# An antibody Fv against the aromatic loop of a VOC family protein

A phenylalanine in a loop of the target, met by side chains from both antibody chains, was the most distinctive residue of this site. The target was a VOC family protein from Mycobacteriaceae, and the binder was an antibody Fv. All structures and effects on binding were computed rather than measured.

Target sequence: MSVLRVLHLPEFYFGDDAVVAAFDDAGLGVLVAALEQAHVHGASQIEHPGHAHHFLVQASAADLELRADRVRWRLDRATITEMIDKLAALKHGTSGHHYVDIDTPAKTLVLSLNEYLDTSWINTPTVNL

Starting Fv: VH: QVQLQQSGAELVRPGASVTLSCKASGYTSTIKQMHWVKQTPVHGLEWIGTIYIDFGATAYNQKFKGKAILTAGKSSSTAYMELRSLTSEDSAVYYCTGFRRHKEYWGQGTLVTVSA VL: DVVMTQTPLSLPVSLGDQASISCRSSQSLLRSNRDDFLHWYLQKPGQSPNLLIYKGKNRSSGVPDRFSGSGSGTDFTLKISRVEAEDLGVYFCSQQEMSPQTFGGGTKLEIK

The two are predicted to dock like this:
């Protein structure tokens, strides 16, 4: 089973809020595939246990909308390319993270491989702030 | 007033384990994310790992994965680091640090000496 | 891992001098045309490190304006316009753009 969790966490990054996308190796693969499909087709989705993920290409600055049952990723093409490159770089290690600028619900998205995946964290539902 | 208070110096034998603590008090008691840093003359400052206290969720520098185990008590505002299977390479000063409203707070450091 | 290289290793000064410390990263720290995620710390004798400058150029709360950070990408400089006795100690740069976060080896600012 792949893990891909997205949470809006207060005071996570230099005391600022961040959106944290935490995933295992399988979740990384699913996320990359969804981003590649969205890049080509303008949209994609992930059917994931617990939460669906919907990806949409847009011209305006990247943002995420977090709902209890789904995550909407609205991404400009430059951000998609940046994310794919950073996720590819993460494949070379066993764990790690990269940061991506977004507009809402926080200014920073954290792409985090094999980090913050403790059981209590994984079972926390996505919330909107 | 505002500080991170670390546990006292440790003198331990090779092969043992030790648990260090870092208690946040006053303004720092609301720190959400606590980092641990090792300092030695040879390697300078090294990030060990991070814990998000509310969930006990952790991230580790791969170099220290398996060596260090981070936990936290949310109600006590205390972060813990267990160092396992100690060797002389683990002799260092260990710091905890975290941010509150864009200000970074550091503990005073804990000296660990591993000696036969 | 991103290697952070500081020069000089030791910087003897007289009080009132301007001081300049260099930090170079093995990879660019620039993120999306925004601030570089390069930070400066001072560790005074017998004390823990204290954050001076974050994200390349932003002074932490309570840091005097005689401290300034500049540079971008891979090359960064910390300047002290007029050194005071309280400024003595070891200065470290640090990057937090790439996991794992890493530190420079330090520059000791001392009275000549």
């Amino acid at each position: 089973m792949s893990v891909l969790r997205v949470l809006h966490l207060p005071e996570f990054y230099f005391g600022d809020d961040a959106v944290v996308a935490a995933f295992d190796d399988a979740g990384l693969g699913v996320l990359v595939a969804a981003l590649e499909q969205a890049h080509v087709h303008g949209a994609s989705q992930i059917e994931h246990p617990g939460h669906a993920h919907h990806f949409l290409v847009q011209a305006s600055a990247a943002d995420l909308e977090l709902r209890a049952d789904r995550v909407r990723w609205r991404l400009d093409r430059a951000t998609i390319t940046e994310m794919i490159d950073k996720l590819a770089a993460l494949k070379h290690g066993t764990s790690g993270h990269h940061y991506v600028d977004i507009d809402t619900p926080a200014k920073t998205l954290v792409l985090s491989l094999n980090e913050y995946l403790d059981t209590s964290w994984i079972n926390t539902p996505t919330v909107n702030l | 007033q505002v500080q991170l208070q670390q546990s006292g110096a440790e003198l331990v034998r090779p092969g043992a384990s030790v648990t260090l603590s870092c208690k946040a008090s006053g303004y720092t008691s609301t720190i959400k994310q606590m980092h641990w840093v090792k300092q030695t003359p040879v390697h300078g400052l090294e990030w060990i790992g991070t814990i998000y206290i509310d969930f006990g969720a952790t991230a580790y520098n791969q170099k220290f994965k398996g060596k260090a185990i981070l936990t936290a008590g949310k109600s006590s505002s205390t972060a813990y680091m267990e160092l396992r299977s100690l060797t002389s390479e683990d002799s260092a000063v260990y710091y905890c640090t975290g941010f509150r409203r864009h200000k970074e707070y550091w503990g005073q450091g804990t000296l660990v000496t591993v000696s036969a | 891992d991103v290697v952070m290289t500081q020069t000089p290793l030791s910087l003897p000064v007289s009080l009132g001098d301007q001081a300049s410390i260099s930090c170079r990263s093995s990879q660019s720290l620039l993120r999306s045309n925004r601030d570089d995620f390069l930070h400066w710390y001072l560790q005074k004798p017998g004390q823990s490190p204290n954050l001076l400058i974050y994200k390349g150029k932003n002074r932490s709360s309570g840091v005097p304006d005689r401290f300034s950070g500049s540079g971008s990408g891979t090359d960064f400089t910390l300047k002290i316009s007029r050194v005071e006795a309280e400024d003595l100690g070891v200065y470290f740069c640090s990057q937090q753009e790439m996991s794992p976060q890493t530190f420079g080896g330090g520059t000791k600012l001392e009275i000549k």

Numbering is sequential along each chain and follows no antibody scheme. Binder residues are marked heavy or light, and unmarked residues belong to the target. In the starting model, Phe14 lay among heavy Phe99 and light His39, Tyr54 and Lys55. Heavy CDR-H2 ran alongside Tyr116 and Asp118, while light CDR-L1 faced Tyr13, Tyr99 and Asp101. Each round was built on, and compared with, the best design so far, called the parent.

## CDR-H2 and CDR-L1

Round 1 tested heavy Thr58Leu. The threonine had hydrogen-bonded to Asp118 through both side chain and backbone, and to the backbone of Tyr116. Here the replacement sharply lowered predicted binding. Only the bond to Tyr116 survived at this position, suggesting that the aspartate needed a hydroxyl partner, which leucine could not supply.

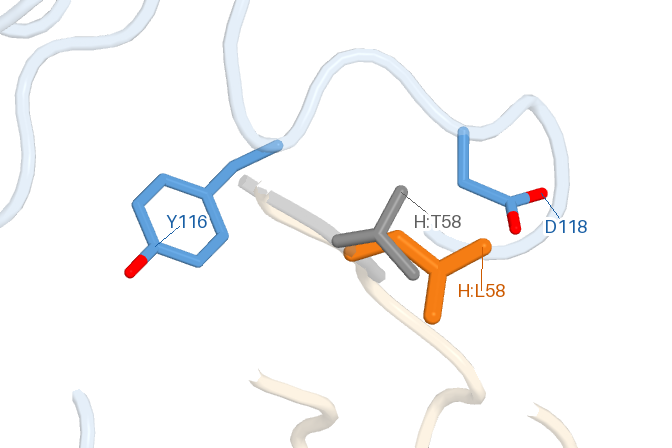
Heavy Thr58Leu beside Tyr116 and Asp118, with the old side chain gray, the new one orange and target residues blue. Only one of the repeated predictions is pictured each time, with dashes for its possible hydrogen bonds; some don't hold up in repeat predictions, and the text doesn't count them.

Round 2 introduced light Ser32Leu, removing a serine that hydrogen-bonded to Glu82 and Asp101. With this replacement, affinity was expected to stay put, and the parent was retained. Leucine only grazed the two carboxylates, so the serine's bonds apparently added little net benefit.

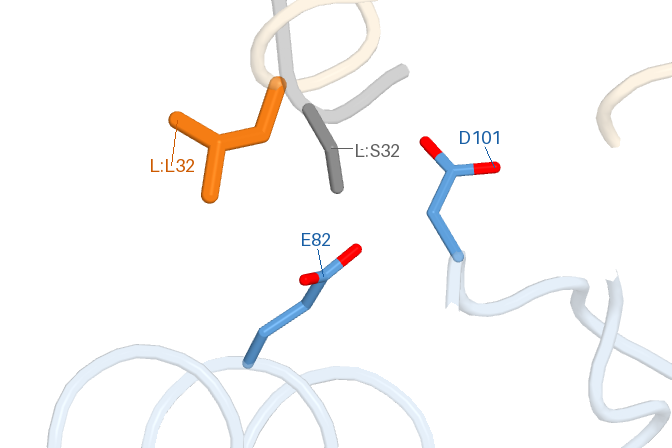
Light Ser32Leu beside Glu82 and Asp101.

In round 3, light Phe37Leu replaced a ring that rested on Tyr13. Bearing this replacement, the Fv was predicted to bind more strongly, and it became the parent. Leucine contacted Tyr13, Phe14 and Tyr99, and light Lys55 also reached Tyr13. A smaller, branched hydrophobic group probably fitted among the three aromatic residues better than another flat ring.

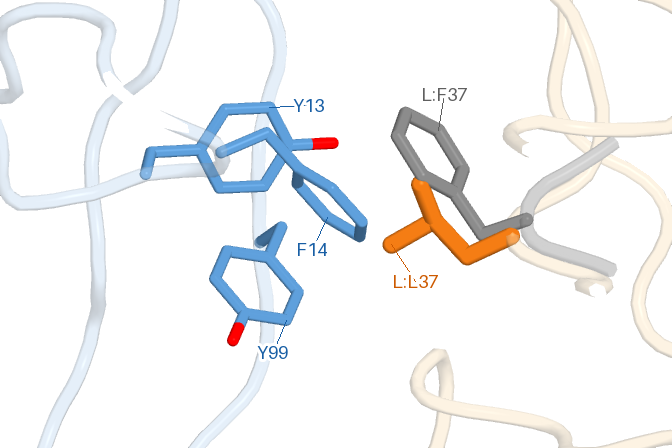
Light Phe37Leu among Tyr13, Phe14 and Tyr99.

Round 4 tested heavy Ala59Phe, where the alanine lay against Glu115 and Tyr116. Here the replacement greatly reduced computed binding. The complex could not be modelled reliably, so no new contacts could be read, but the ring may have been too large for a position so close to the target.

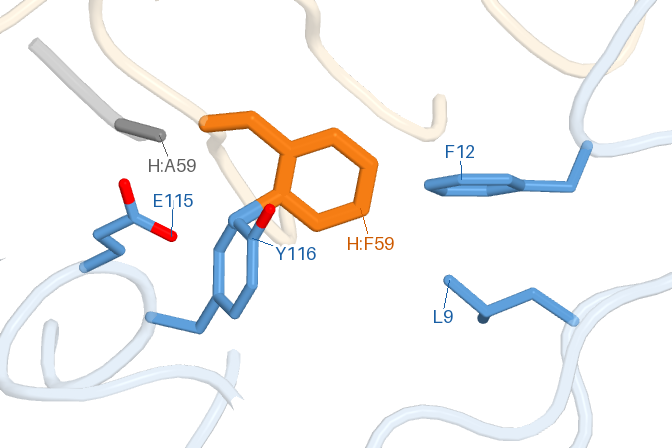
Heavy Ala59Phe with Leu9, Phe12, Glu115 and Tyr116.

## The pocket around Phe14

Round 5 combined heavy Phe99Trp/light Asp35Glu. The phenylalanine had contacted Phe14, whereas the aspartate had no stable partner on the target. With the pair in place, affinity was predicted to increase, and both were carried forward. Tryptophan kept the Phe14 contact, and glutamate still lacked a stable partner. Elsewhere, the backbone of light Asn33 gained a hydrogen bond to Asp101, and light Glu97 lost its salt bridge to Lys86. The broader indole may have covered Phe14 better, although neither replacement was tested alone.

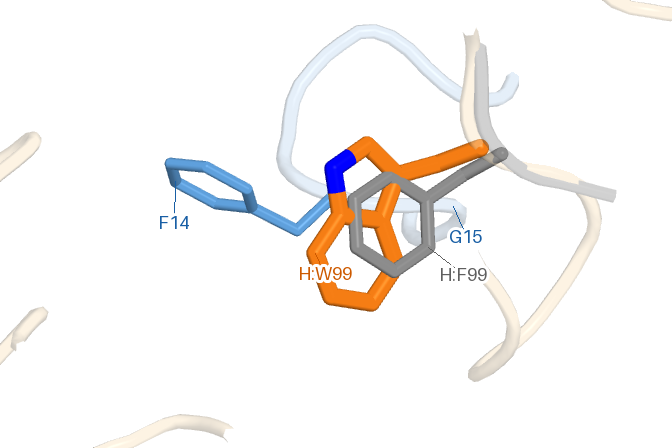
Heavy Phe99Trp beside Phe14 and Gly15.

Round 6 paired heavy Arg100Lys/light Gln96Glu, changing an arginine salt-bridged to Glu11 and a glutamine lying against Phe14. Bearing both, the Fv bound with essentially unchanged predicted strength and was not adopted. Lysine preserved the salt bridge and glutamate the Phe14 contact, which probably explained the tolerance.

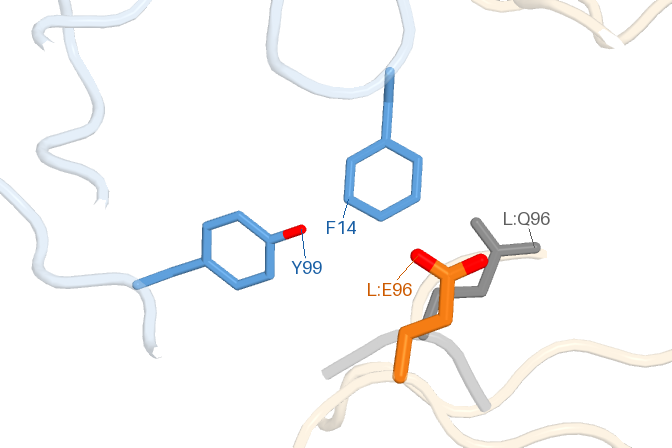
Light Gln96Glu beside Phe14 and Tyr99.

## The surfaces around Phe12, Tyr99 and Trp121

Round 7 introduced heavy Gln33Leu/Asp54Leu/Ala57Leu with light Glu97Leu. Heavy Gln33 had touched Phe12 and hydrogen-bonded to Tyr116, and heavy Ala57 had met Tyr116 and Trp121. Heavy Asp54 had no persistent contact, and light Glu97 only brushed Tyr99. Here the replacements raised predicted binding, and all four passed into the parent.

Heavy Leu33 kept Phe12 but gave up the hydrogen bond, heavy Leu57 added Asp118 to its neighbours, and light Leu97 settled against Tyr99. Heavy Leu54 remained unengaged, while light Arg31 gained a hydrogen bond to Thr108. Greater burial of nonpolar surface was a plausible cause, though no single leucine could be credited.

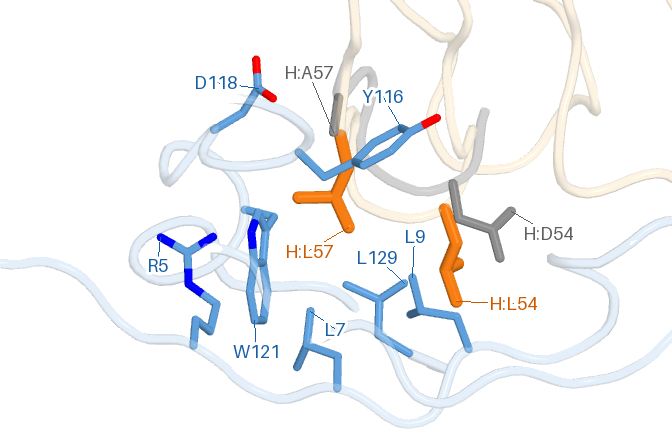
Heavy Asp54Leu/Ala57Leu with target residues including Leu9, Tyr116, Asp118 and Trp121.

Round 8 tested heavy Gly56Leu at a glycine that scarcely reached Asp118. After this change, affinity was expected to remain level, and the parent stood. The leucine merely skimmed Asp118 and Ser120, and heavy Leu57 lost its Asp118 contact. The added bulk seemed to find no pocket to fill.

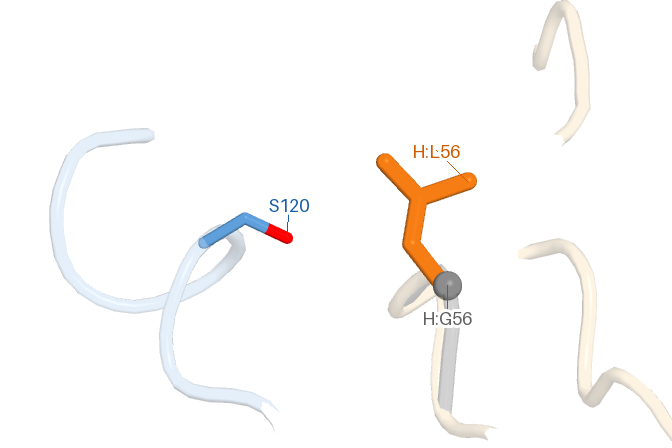
Heavy Gly56Leu near Ser120.

Round 9 combined heavy Leu57Pro/Ala59Met with light Leu37Thr/Lys55Val. The original heavy pair had covered Glu115, Tyr116, Asp118 and Trp121, and the light pair Tyr13, Phe14 and Tyr99. Bearing these replacements, the Fv was predicted to bind far less strongly. Light Thr37 lost Tyr99 and hardly reached the other two rings, and heavy Pro57 lost Asp118, whereas heavy Met59 and light Val55 kept their partners. Looser packing among the rings, or strain in CDR-H2 from proline or methionine, could each have contributed.

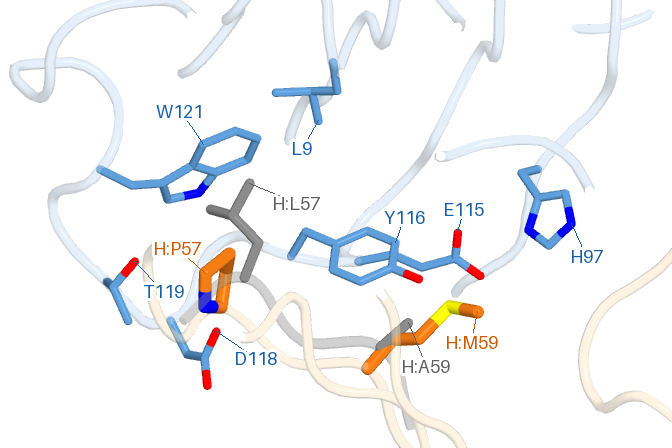
Heavy Leu57Pro/Ala59Met with target residues including Glu115, Tyr116, Asp118 and Trp121.

Round 10 made heavy Leu33Ile at the contact with Phe12. Here the replacement kept modelled binding steady, and leucine was retained. Isoleucine lay against the same ring, suggesting that either branching pattern suited it.

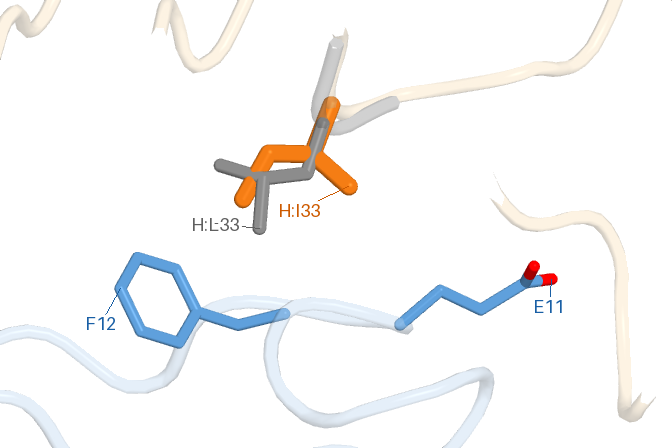
Heavy Leu33Ile beside Glu11 and Phe12.

Round 11 paired heavy Phe55Tyr/light Met98His. The phenylalanine had rested on Leu9 and Trp121, and the methionine on the target's His98. With both changes, predicted affinity stayed about where it was, and neither was kept. Tyrosine preserved both contacts, while the new histidine made no lasting one. The hydroxyl thus appeared tolerable and the methionine contact dispensable.

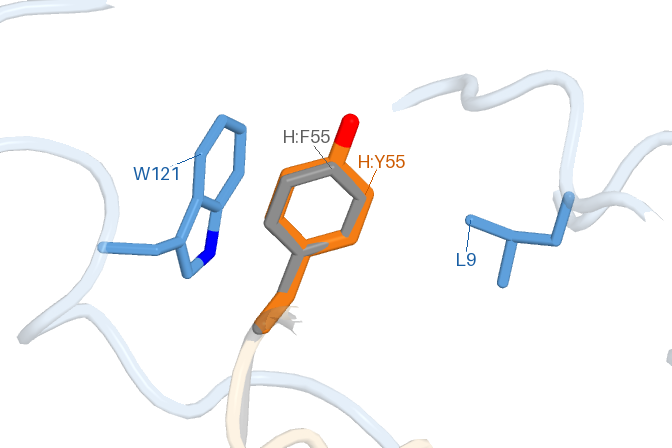
Heavy Phe55Tyr against Leu9 and Trp121.

## The carboxylates of Glu11 and Asp101

Round 12 tested heavy Arg100Phe/light Ser32Asn. In the parent, the arginine formed a salt bridge with Glu11 and the serine a hydrogen bond with Asp101. Bearing the pair, the Fv had much the same computed binding strength and was set aside. Phenylalanine lay against Glu11, and asparagine touched Asp101 while hydrogen-bonding to Glu82. New salt bridges from heavy Lys32 to Glu11 and from light Arg34 to Asp101 may have offset the losses.

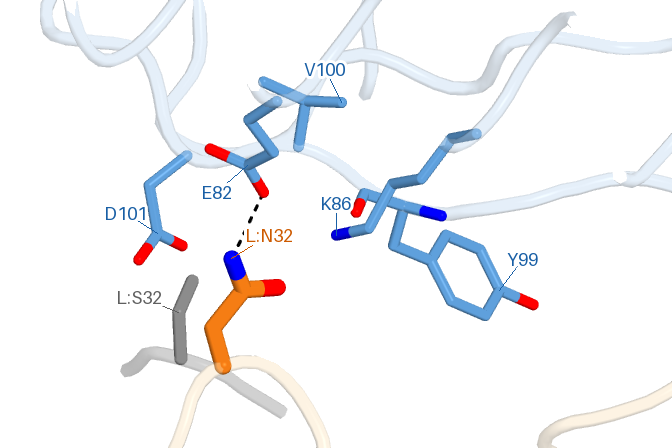
Light Ser32Asn with target residues including Glu82, Tyr99 and Asp101.

Round 13 introduced heavy Lys32Arg/Leu57Ile. The lysine had contacted Pro10, and the leucine Tyr116, Asp118 and Trp121. Here the replacements left predicted binding steady, and the parent remained. Arginine only brushed Pro10 and Glu11, while isoleucine lost Asp118 but held Tyr116 and Trp121. Aliphatic cover of those two rings was apparently sufficient in this setting.

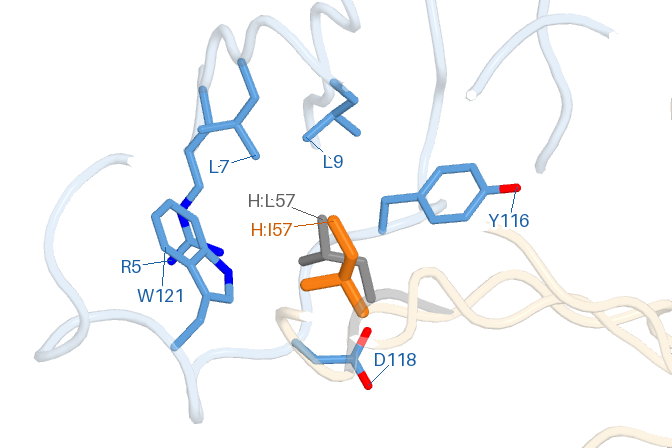
Heavy Leu57Ile with target residues including Tyr116, Asp118 and Trp121.

## Light Arg31 and the CDR-H2 face

Round 14 combined heavy Leu57Phe with light Arg31Lys/Leu97Phe/Ser99Arg. Light Arg31 had lain against Tyr13 and Tyr99, hydrogen-bonded to Tyr13 and Thr108, and formed a salt bridge with Asp101. Heavy Leu57 had met Tyr116, Asp118 and Trp121, light Leu97 had touched Tyr99, and light Ser99 had hydrogen-bonded to Glu115. With these replacements, affinity was expected to fall steeply.

The contacts did not readily explain this. Light Phe97 drew back from Tyr99, but light Lys31 kept the arginine's partners, heavy Phe57 added Leu7 and Leu9, and light Arg99 formed a salt bridge with Glu115 and a hydrogen bond with Tyr116.

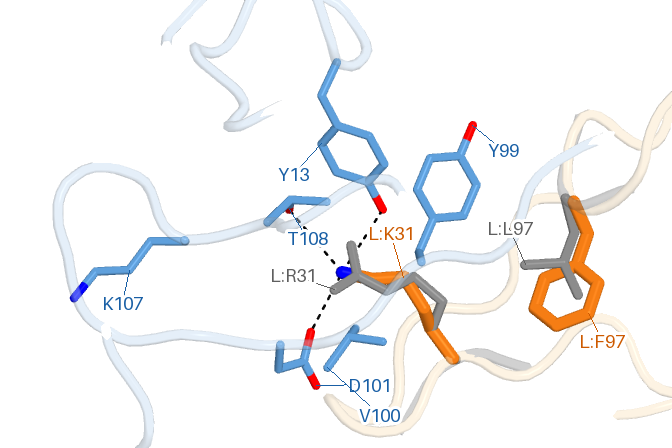
Light Arg31Lys/Leu97Phe with target residues including Tyr13, Tyr99, Asp101 and Thr108.

Round 15 joined heavy Thr50Trp/Leu57Val/Ala59His to light Arg31His. Heavy Thr50 had only grazed Tyr116, against which heavy Leu57 and Ala59 both rested, and the arginine had made the network just described. Bearing this set, the Fv was predicted to bind much more weakly. No dependable binding geometry emerged, leaving crowding near Tyr116 and loss of the Asp101 salt bridge as conjectures.

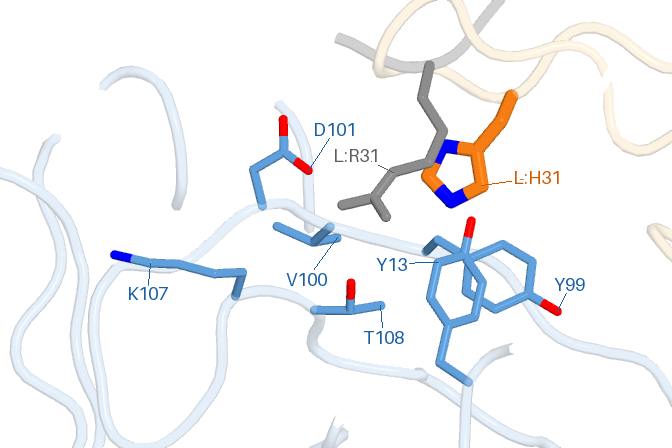
Light Arg31His with target residues including Tyr13, Tyr99, Asp101 and Thr108.

Round 16 tested heavy Thr50Trp/light Arg31Tyr, again altering the marginal contact with Tyr116 and the network around Asp101. Here the pair severely lowered computed binding, and the arrangement of the complex was again uncertain. Changes at heavy positions 57 and 59 were therefore not required for such a loss, but the tryptophan's bulk could not be separated from the arginine's removal.

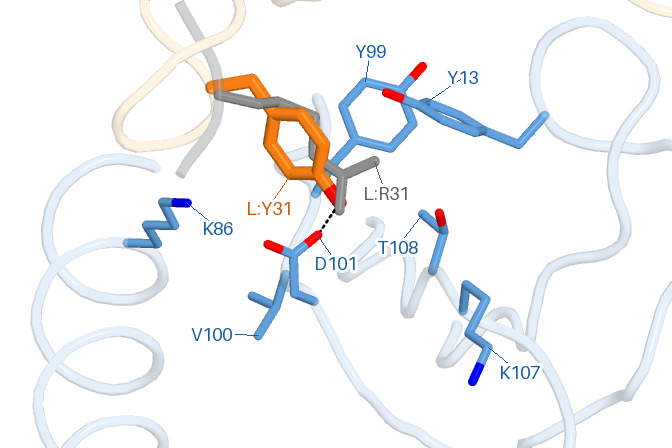
Light Arg31Tyr with target residues including Tyr13, Lys86, Tyr99 and Asp101.

Round 17 made heavy Leu54Asp, restoring the starting residue where leucine had no stable target contact. On this reversion, affinity was expected to stay put, and the parent was kept. Aspartate was equally unengaged, implying that this position had contributed little in round 7.

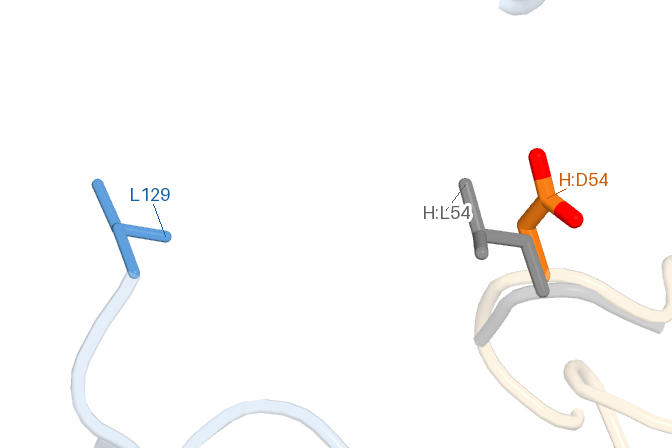
Heavy Leu54Asp with Leu129.

## The interface as a whole

The best design was the parent established in round 7, which was predicted to bind far better than the starting Fv. It carried heavy Gln33Leu/Asp54Leu/Ala57Leu/Phe99Trp and light Asp35Glu/Phe37Leu/Glu97Leu. In its model, light Glu35 also hydrogen-bonded to Tyr13.

Final Fv: VH: QVQLQQSGAELVRPGASVTLSCKASGYTSTIKLMHWVKQTPVHGLEWIGTIYILFGLTAYNQKFKGKAILTAGKSSSTAYMELRSLTSEDSAVYYCTGWRRHKEYWGQGTLVTVSA VL: DVVMTQTPLSLPVSLGDQASISCRSSQSLLRSNREDLLHWYLQKPGQSPNLLIYKGKNRSSGVPDRFSGSGSGTDFTLKISRVEAEDLGVYFCSQQLMSPQTFGGGTKLEIK

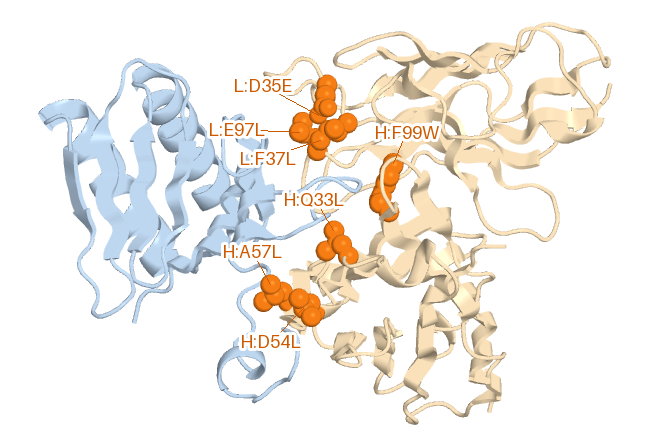
The final complex, with the target pale blue, the binder pale orange and side chains that differ from the start as orange spheres.

The predictions favored well-fitted hydrophobic side chains against the target's aromatic residues. The clearest case was leucine at light 37, among Tyr13, Phe14 and Tyr99. Tryptophan at heavy 99, leucine at light 97 and leucines at heavy 33 and 57 were favored as parts of combinations, with isoleucine tolerated at the last two. Either phenylalanine or tyrosine at heavy 55 could cover Leu9 and Trp121.

Among polar contacts, the predictions favored threonine at heavy 58 for Asp118 and probably arginine at light 31 for Asp101, although that arginine was never replaced alone. Heavy 54, 56 and 100 and light 32 were permissive. The changes to avoid were leucine at heavy 58 and a bulky residue in place of heavy Ala59. On the weaker evidence of combined replacements, the predictions also disfavored tryptophan at heavy 50, proline at heavy 57 and a small polar side chain at light 37.